Side-chain swaps in a minibinder against a Sedimenticola DUF541 protein

This site on the DUF541 domain-containing protein from Sedimenticola posed a mixed chemical problem: a binder had to cover aromatic and aliphatic side chains while accommodating the arginines, threonines and loop backbone among them. The starting point was a helical minibinder of 78 residues. All structures and outcomes here were computed, and no assay stood behind any of them.

Target sequence: MDLPITYKQLYVLLLFLGSSWMAFADAPLLRPYILSSNVQGDMSKSSIEVKEALVRGGFELIGEYEPDAESHVLVVTNDYLKNIARTDLGAVFAVAQSVSLTRVSGKIQIAYTNPQYYQYAFQIKADLSVVNQQLKEVLGAQESFGARGISQEKLSTYKYSYGMESFEDFLQLGQYNNQSQALKHVEQNLSAYSERLGKVFKIDIPGIATTIFGVSIHQGQGSDRAISAAVDSAILKHTPRLPYSVVVRRGKVFALHPRFKLPLDFPDIKRTGDHSFTRIIRAPGAIEATLRLLTQKPE

Starting binder sequence: DDDDDEDEDPRWFFDFFSIMAEYLPDDIDEDDYIAFQEWVVDDLGAKKFKKFLSGAKDEDGHYKKFKALLEEYLEENQ

Folding the sequences together gives this model.
Amino acid sequence: MDLPITYKQLYVLLLFLGSSWMAFADAPLLRPYILSSNVQGDMSKSSIEVKEALVRGGFELIGEYEPDAESHVLVVTNDYLKNIARTDLGAVFAVAQSVSLTRVSGKIQIAYTNPQYYQYAFQIKADLSVVNQQLKEVLGAQESFGARGISQEKLSTYKYSYGMESFEDFLQLGQYNNQSQALKHVEQNLSAYSERLGKVFKIDIPGIATTIFGVSIHQGQGSDRAISAAVDSAILKHTPRLPYSVVVRRGKVFALHPRFKLPLDFPDIKRTGDHSFTRIIRAPGAIEATLRLLTQKPE
Amino acid sequence: DDDDDEDEDPRWFFDFFSIMAEYLPDDIDEDDYIAFQEWVVDDLGAKKFKKFLSGAKDEDGHYKKFKALLEEYLEENQ
């Protein structure tokens, strides 16, 4: 004979369920960027100081560029990031971390990508909070920014909606017989189309046939500068979203789809009006067209 | 009880309009296209627009309906 639930048993059950709900609901909301500092300064001097701090902190500087006159992007990695990229395709897209300096109203905003935000968006099984702590120790962390906040559950299922495309629905750029041929063509075309796009960084993932490039996009409606000018209107700039990435893996060349990546970088963008999605509607096609130059057949 | 947030996901509109833009002829005025998109989102509304597109089986069918609506909009809002 089963005993009926007493009000005390129900109360304990409700407290337990409420406690579990409160603990789950208290999981932090994630934002794509972290502010290190926002103070008066000189861009050149601040850039040198940030590079020196990152190297002292055990990071490897692998590339840098200036997307526009007011912005400087530093790209770093370390052995932890390279090791997790060996076991997880999603971690390949996060093996490079961007640290940006952006001049705004006489101040230099130093900011970096939030590793945990992209951990969940790229479905990475490894714990990237280690990288959050490493960056915090070097640069500090005043606040996360770039969104009101997104739960890890929503980031893990993040997709754009019409095509029903998600993280796994990559932009397929080309296919070659092997990794060496793919790399040769991509490198040759990076050089041949240097007015349209440029190599910011290259990482060969140790022990596997996988390489990731950071690519600057120089011209058109998909350019780094054009997108920022159109939609990066917040007080704290989304500069650490740059550069765009391209993966070469076992002879295949692919990237995150721009219809997935751009909303991930601007998760609170308005539907209409100034600085809205309507202002960058041609950017995904322009990014795709530019990246396809990397695998364009020789004439 | 209104599900506007779910029905008005900006990612859906971004995805749909960016795909449709790849089919449009180069002679469409960009300011007209922006105004049309804003009219769809702000005035027509997501439910009516998605219902208007319903019945099409593929991207080509969606484009044909989309183009017809755009042309009607331009004729009425010149």

Each trial swapped binder residues in the template, meaning the best design so far, and was judged against it.

Trial 1 made the swap E38->D in helix 2. The glutamate had touched target T272, hydrogen-bonded to T278 and the G273 backbone, and formed a salt bridge with R279. Predicted binding was far weaker. The variant could not be placed reliably, but a side chain one carbon shorter may have been unable to reach all those partners.

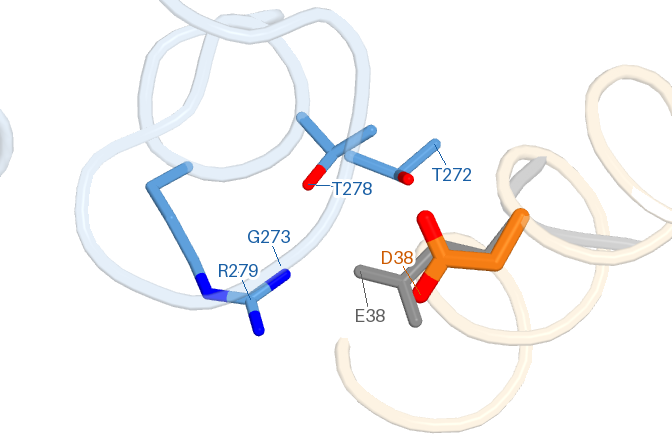
E38->D laid onto the earlier pose near target T272, G273, T278 and R279, with the old side chain gray, the new one orange and target residues blue. Dashes in these pictures mark polar contacts in a single prediction; the discussion ignores those that don't recur across predictions.

In trial 2, P10->F replaced a helix 1 proline that rested against target R271 and F277. Predicted affinity fell sharply. No trustworthy complex emerged, so contacts could not explain the loss.

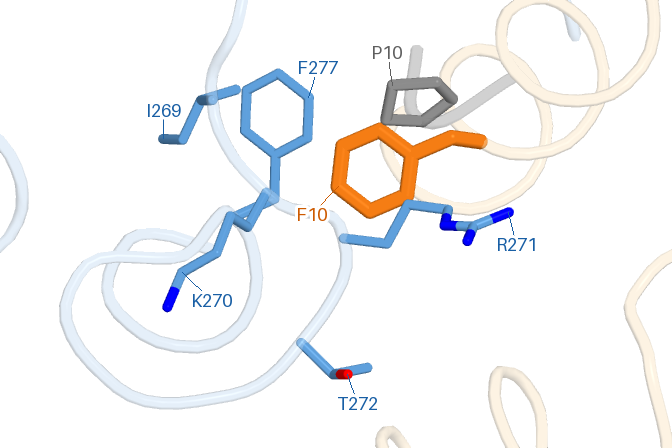
P10->F laid onto the earlier pose, near target I269, R271 and F277.

Trial 3 tested D42->H, at a helix 2 aspartate hydrogen-bonded to target T272. The result was much lower predicted affinity. The binder's placement became uncertain; a bulkier, mostly neutral ring may have been a poor substitute for a small carboxylate beside this loop.

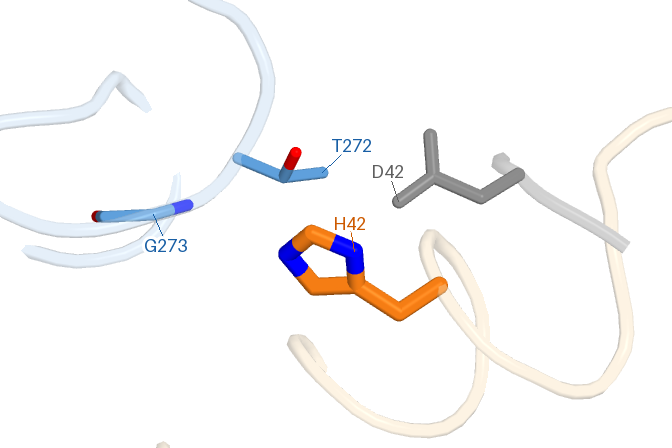
D42->H beside target T272 and G273.

Trial 4 combined W12->F/E22->K/Q37->L. Binder W12 had lain against target S161 and Y162, and binder Q37 against target T278. Binder E22 had paired with target R259 while sitting near the like-charged E288. Binding was predicted to be stronger, and this design became the template. F12 kept target Y162, L37 met target I281, and K22 made no lasting contact, while the backbone of binder E8 lost its hydrogen bond to target R271. Better nonpolar packing or relief of charge repulsion could have outweighed the lost salt bridge, but no swap was tested alone.

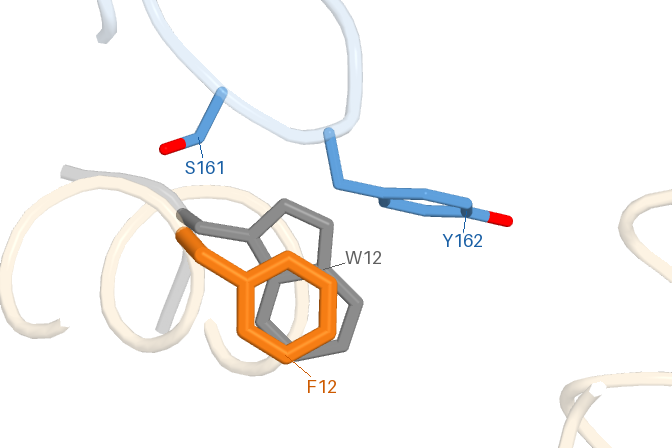
W12->F beside target S161 and Y162.

Trial 5 introduced D4->R/F13->Y/F17->I in helix 1. D4 had no regular partner, whereas both phenylalanines touched target F277, and F17 also reached target I281. Predicted binding weakened greatly. With no dependable structure, the cause stayed open, though adding a hydroxyl and removing a ring might have disrupted the aromatic cluster.

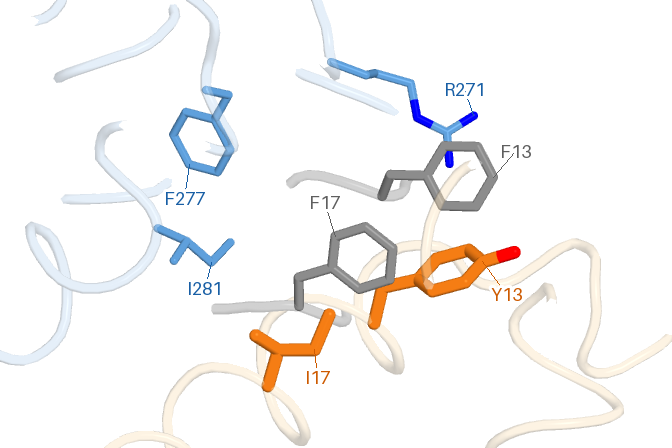
F17->I and F13->Y near target R271, F277 and I281.

In trial 6, E30->D shortened a helix 2 side chain that formed a salt bridge with target R282. Predicted affinity was lower. D30 still made that bridge, so the contacts offered no clear explanation; perhaps glutamate reached the arginine with less strain.

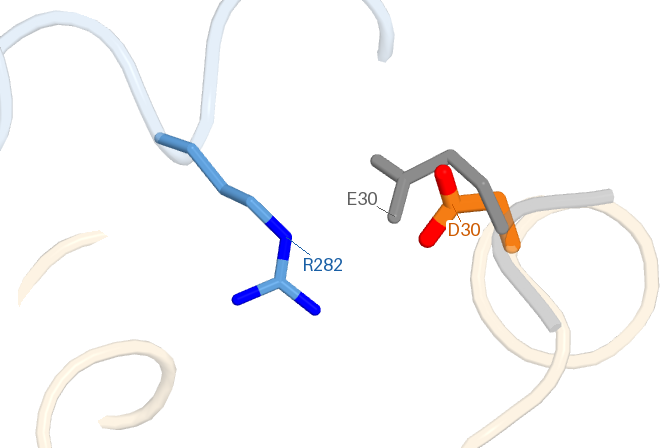
E30->D beside target R282.

Trial 7 applied E8->N/P10->E/F12->W. On the target, E8 had touched Y158, P10 had touched R271 and F277, and F12 had touched Y162. The variant had far weaker predicted binding and no well-defined position on the target. Tryptophan at binder position 12 had been accommodated in the starting design, so a new charge beside target F277 was a likelier suspect, though it was never isolated.

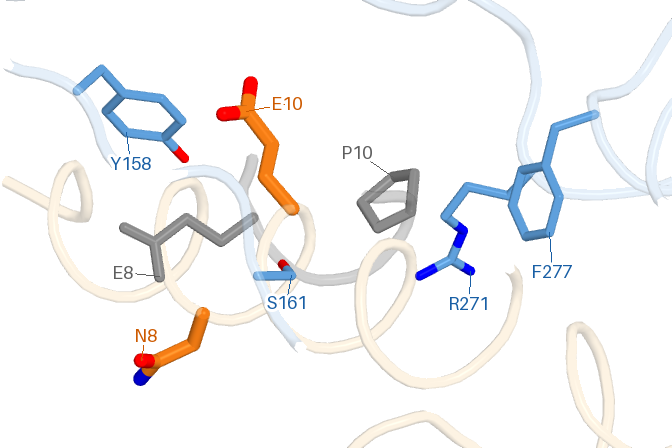
P10->E and E8->N laid onto the earlier pose, near target Y158, S161, R271 and F277.

Trial 8 made D3->E near the binder's N-terminus, where the aspartate had no persistent target contact. Predicted affinity was essentially unchanged, and the template was kept. E3 found no partner either, which probably explained why its extra length mattered little.

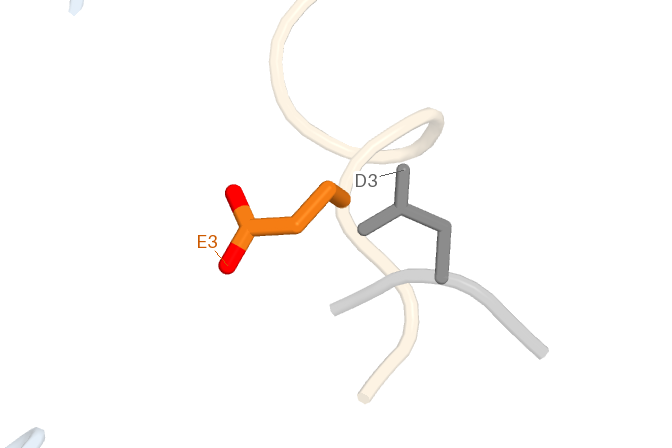
D3->E with the old binder laid onto the new pose and no target residue close enough to draw.

Trial 9 brought together R11->H/F13->L/D15->E. Binder R11 had lain along target Y158 and Y160 and hydrogen-bonded to the P267 backbone. F13 had contacted target F277, and D15 had sat against target R259, near the like-charged E165. Predicted affinity dropped steeply, and no credible complex was obtained. Loss of the arginine's reach, loss of an aromatic ring, or greater repulsion from target E165 could each have contributed.

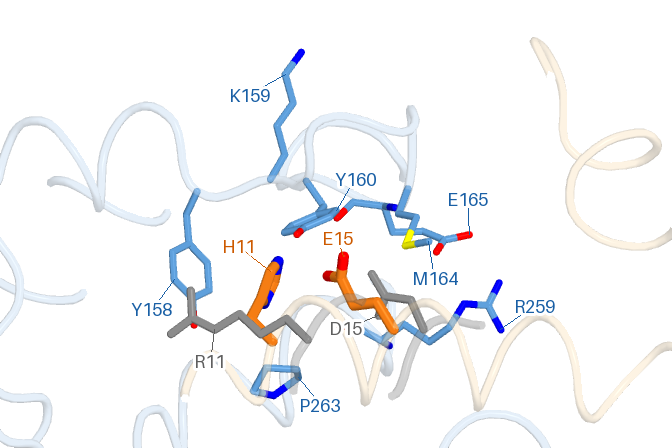
R11->H and D15->E near target Y158, Y160, E165 and R259.

Trial 10 used R11->L/F13->L/V41->L, changing the same arginine and phenylalanine along with a helix 2 valine that touched target R271 and T272. Modelled binding was much weaker, and the new contacts could not be established. Leucine could supply neither arginine's hydrogen bond nor phenylalanine's flat face, which may have mattered. Every trial that changed binder F13 fared badly, but always with other swaps present.

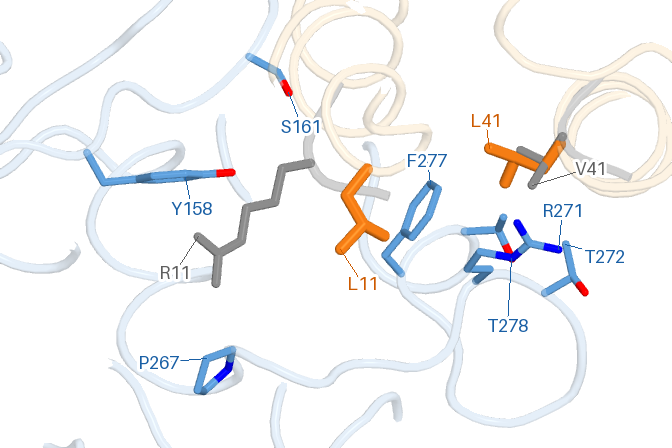
R11->L and V41->L laid onto the earlier pose, near target Y158, P267, R271 and T272.

Trial 11 made A21->S/E38->D/D42->E. Binder A21 had only grazed target I281 and R282, E38 had engaged target T272, G273, T278 and R279, and D42 had bonded to target T272. Predicted affinity came out far lower. S21 remained marginal, and D38 lost the bond to the target G273 backbone. E42 kept target T272 and added a salt bridge to R271, while binder Y33 gained contact with target R282. These additions apparently did not compensate, although the loss could not be assigned to one swap.

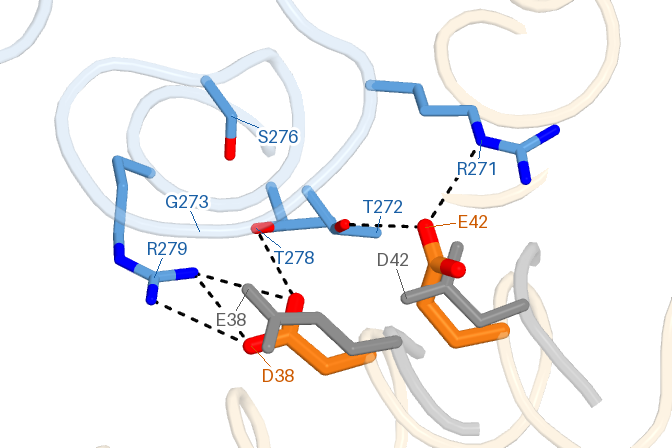
E38->D and D42->E near target R271, T272, G273, T278 and R279.

Trial 12 applied E38->D alone, at the glutamate linking the target's T272 and G273 loop to T278 and R279. Predicted binding weakened. D38 retained every partner except the G273 backbone, pointing to that hydrogen bond as the cost of shortening. The decline was smaller than in trial 11, suggesting that one or both of the other swaps there had added harm.

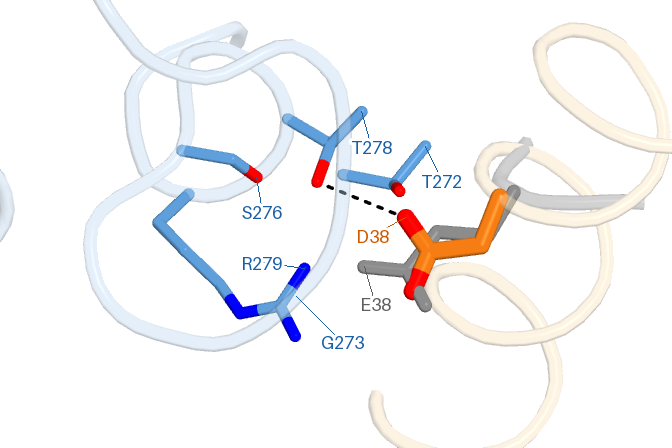
E38->D near target T272, G273, T278 and R279.

In trial 13, P10->W replaced the proline lying against target R271 and F277. Predicted affinity was higher, and the variant became the template. W10 nestled against target P263, P267, I269 and F277 and hydrogen-bonded to the P267 backbone; binder V41 also gained contact with target F277. The indole probably helped by covering more nonpolar surface while donating a bond from its NH. Phenylalanine lacks that donor, which might explain trial 2, although that swap was made on an earlier template.

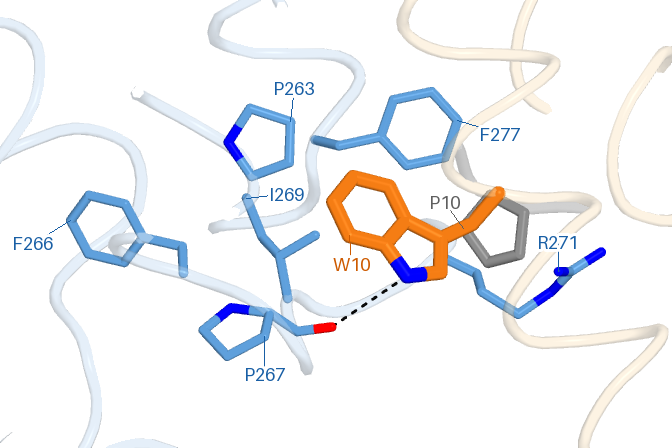
P10->W among target P263, P267, I269, R271 and F277.

Trial 14 made E38->D in the new template, where the glutamate still engaged target T272, G273, T278 and R279. Predicted binding was weaker. Aspartate again missed the G273 backbone, so the need for reach appeared to persist with W10 present.

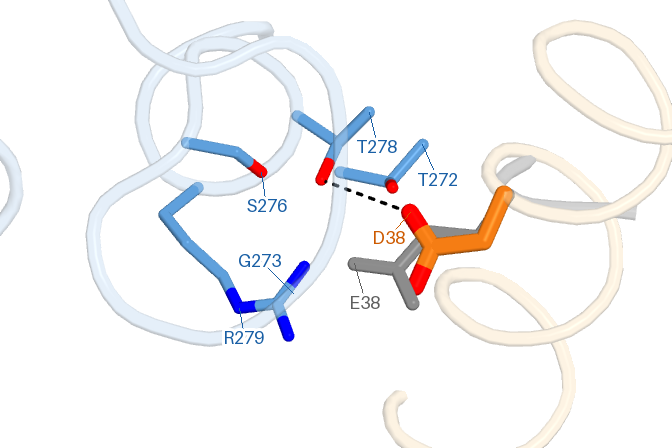
E38->D beside target T272, G273, T278 and R279.

The best design was that of trial 13, carrying P10->W/W12->F/E22->K/Q37->L. Its interface was modelled with confidence, and its predicted affinity was far higher than the starting design's.

Final binder sequence: DDDDDEDEDWRFFFDFFSIMAKYLPDDIDEDDYIAFLEWVVDDLGAKKFKKFLSGAKDEDGHYKKFKALLEEYLEENQ

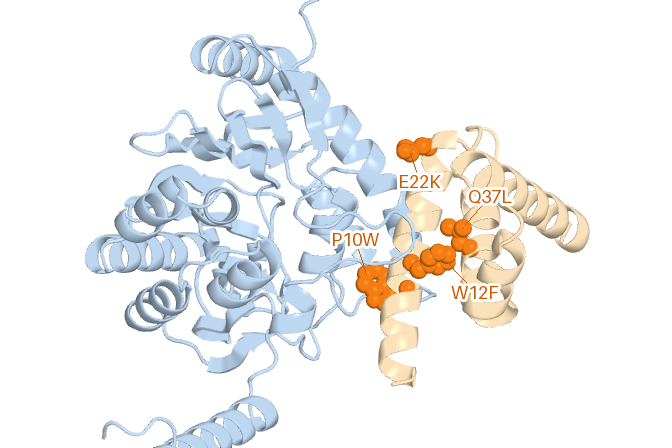
The final complex, with the target pale blue, the binder pale orange and side chains that differ from the start as orange spheres.

Overall, the predictions favored an aromatic face on binder helix 1, with W10, F13, F14 and F17 gathered around target F277. Position 10 did best with a large ring able to donate a hydrogen bond, and F14 was extensively packed but never varied. Nearby, binder R11 lay along target Y158 and Y160, and binder D15 paired with target R259. Binder F12, K22 and L37 were favored as a set.

On helix 2, the predictions favored acids of particular lengths: glutamate at 38 to reach the target G273 backbone, glutamate at 30 for target R282, and aspartate at 42 for target T272. They argued against shortening either glutamate, placing histidine at 42 or phenylalanine at 10, and, on the weaker evidence of combined swaps, charging position 10 or replacing binder R11, F13, D15 or F17.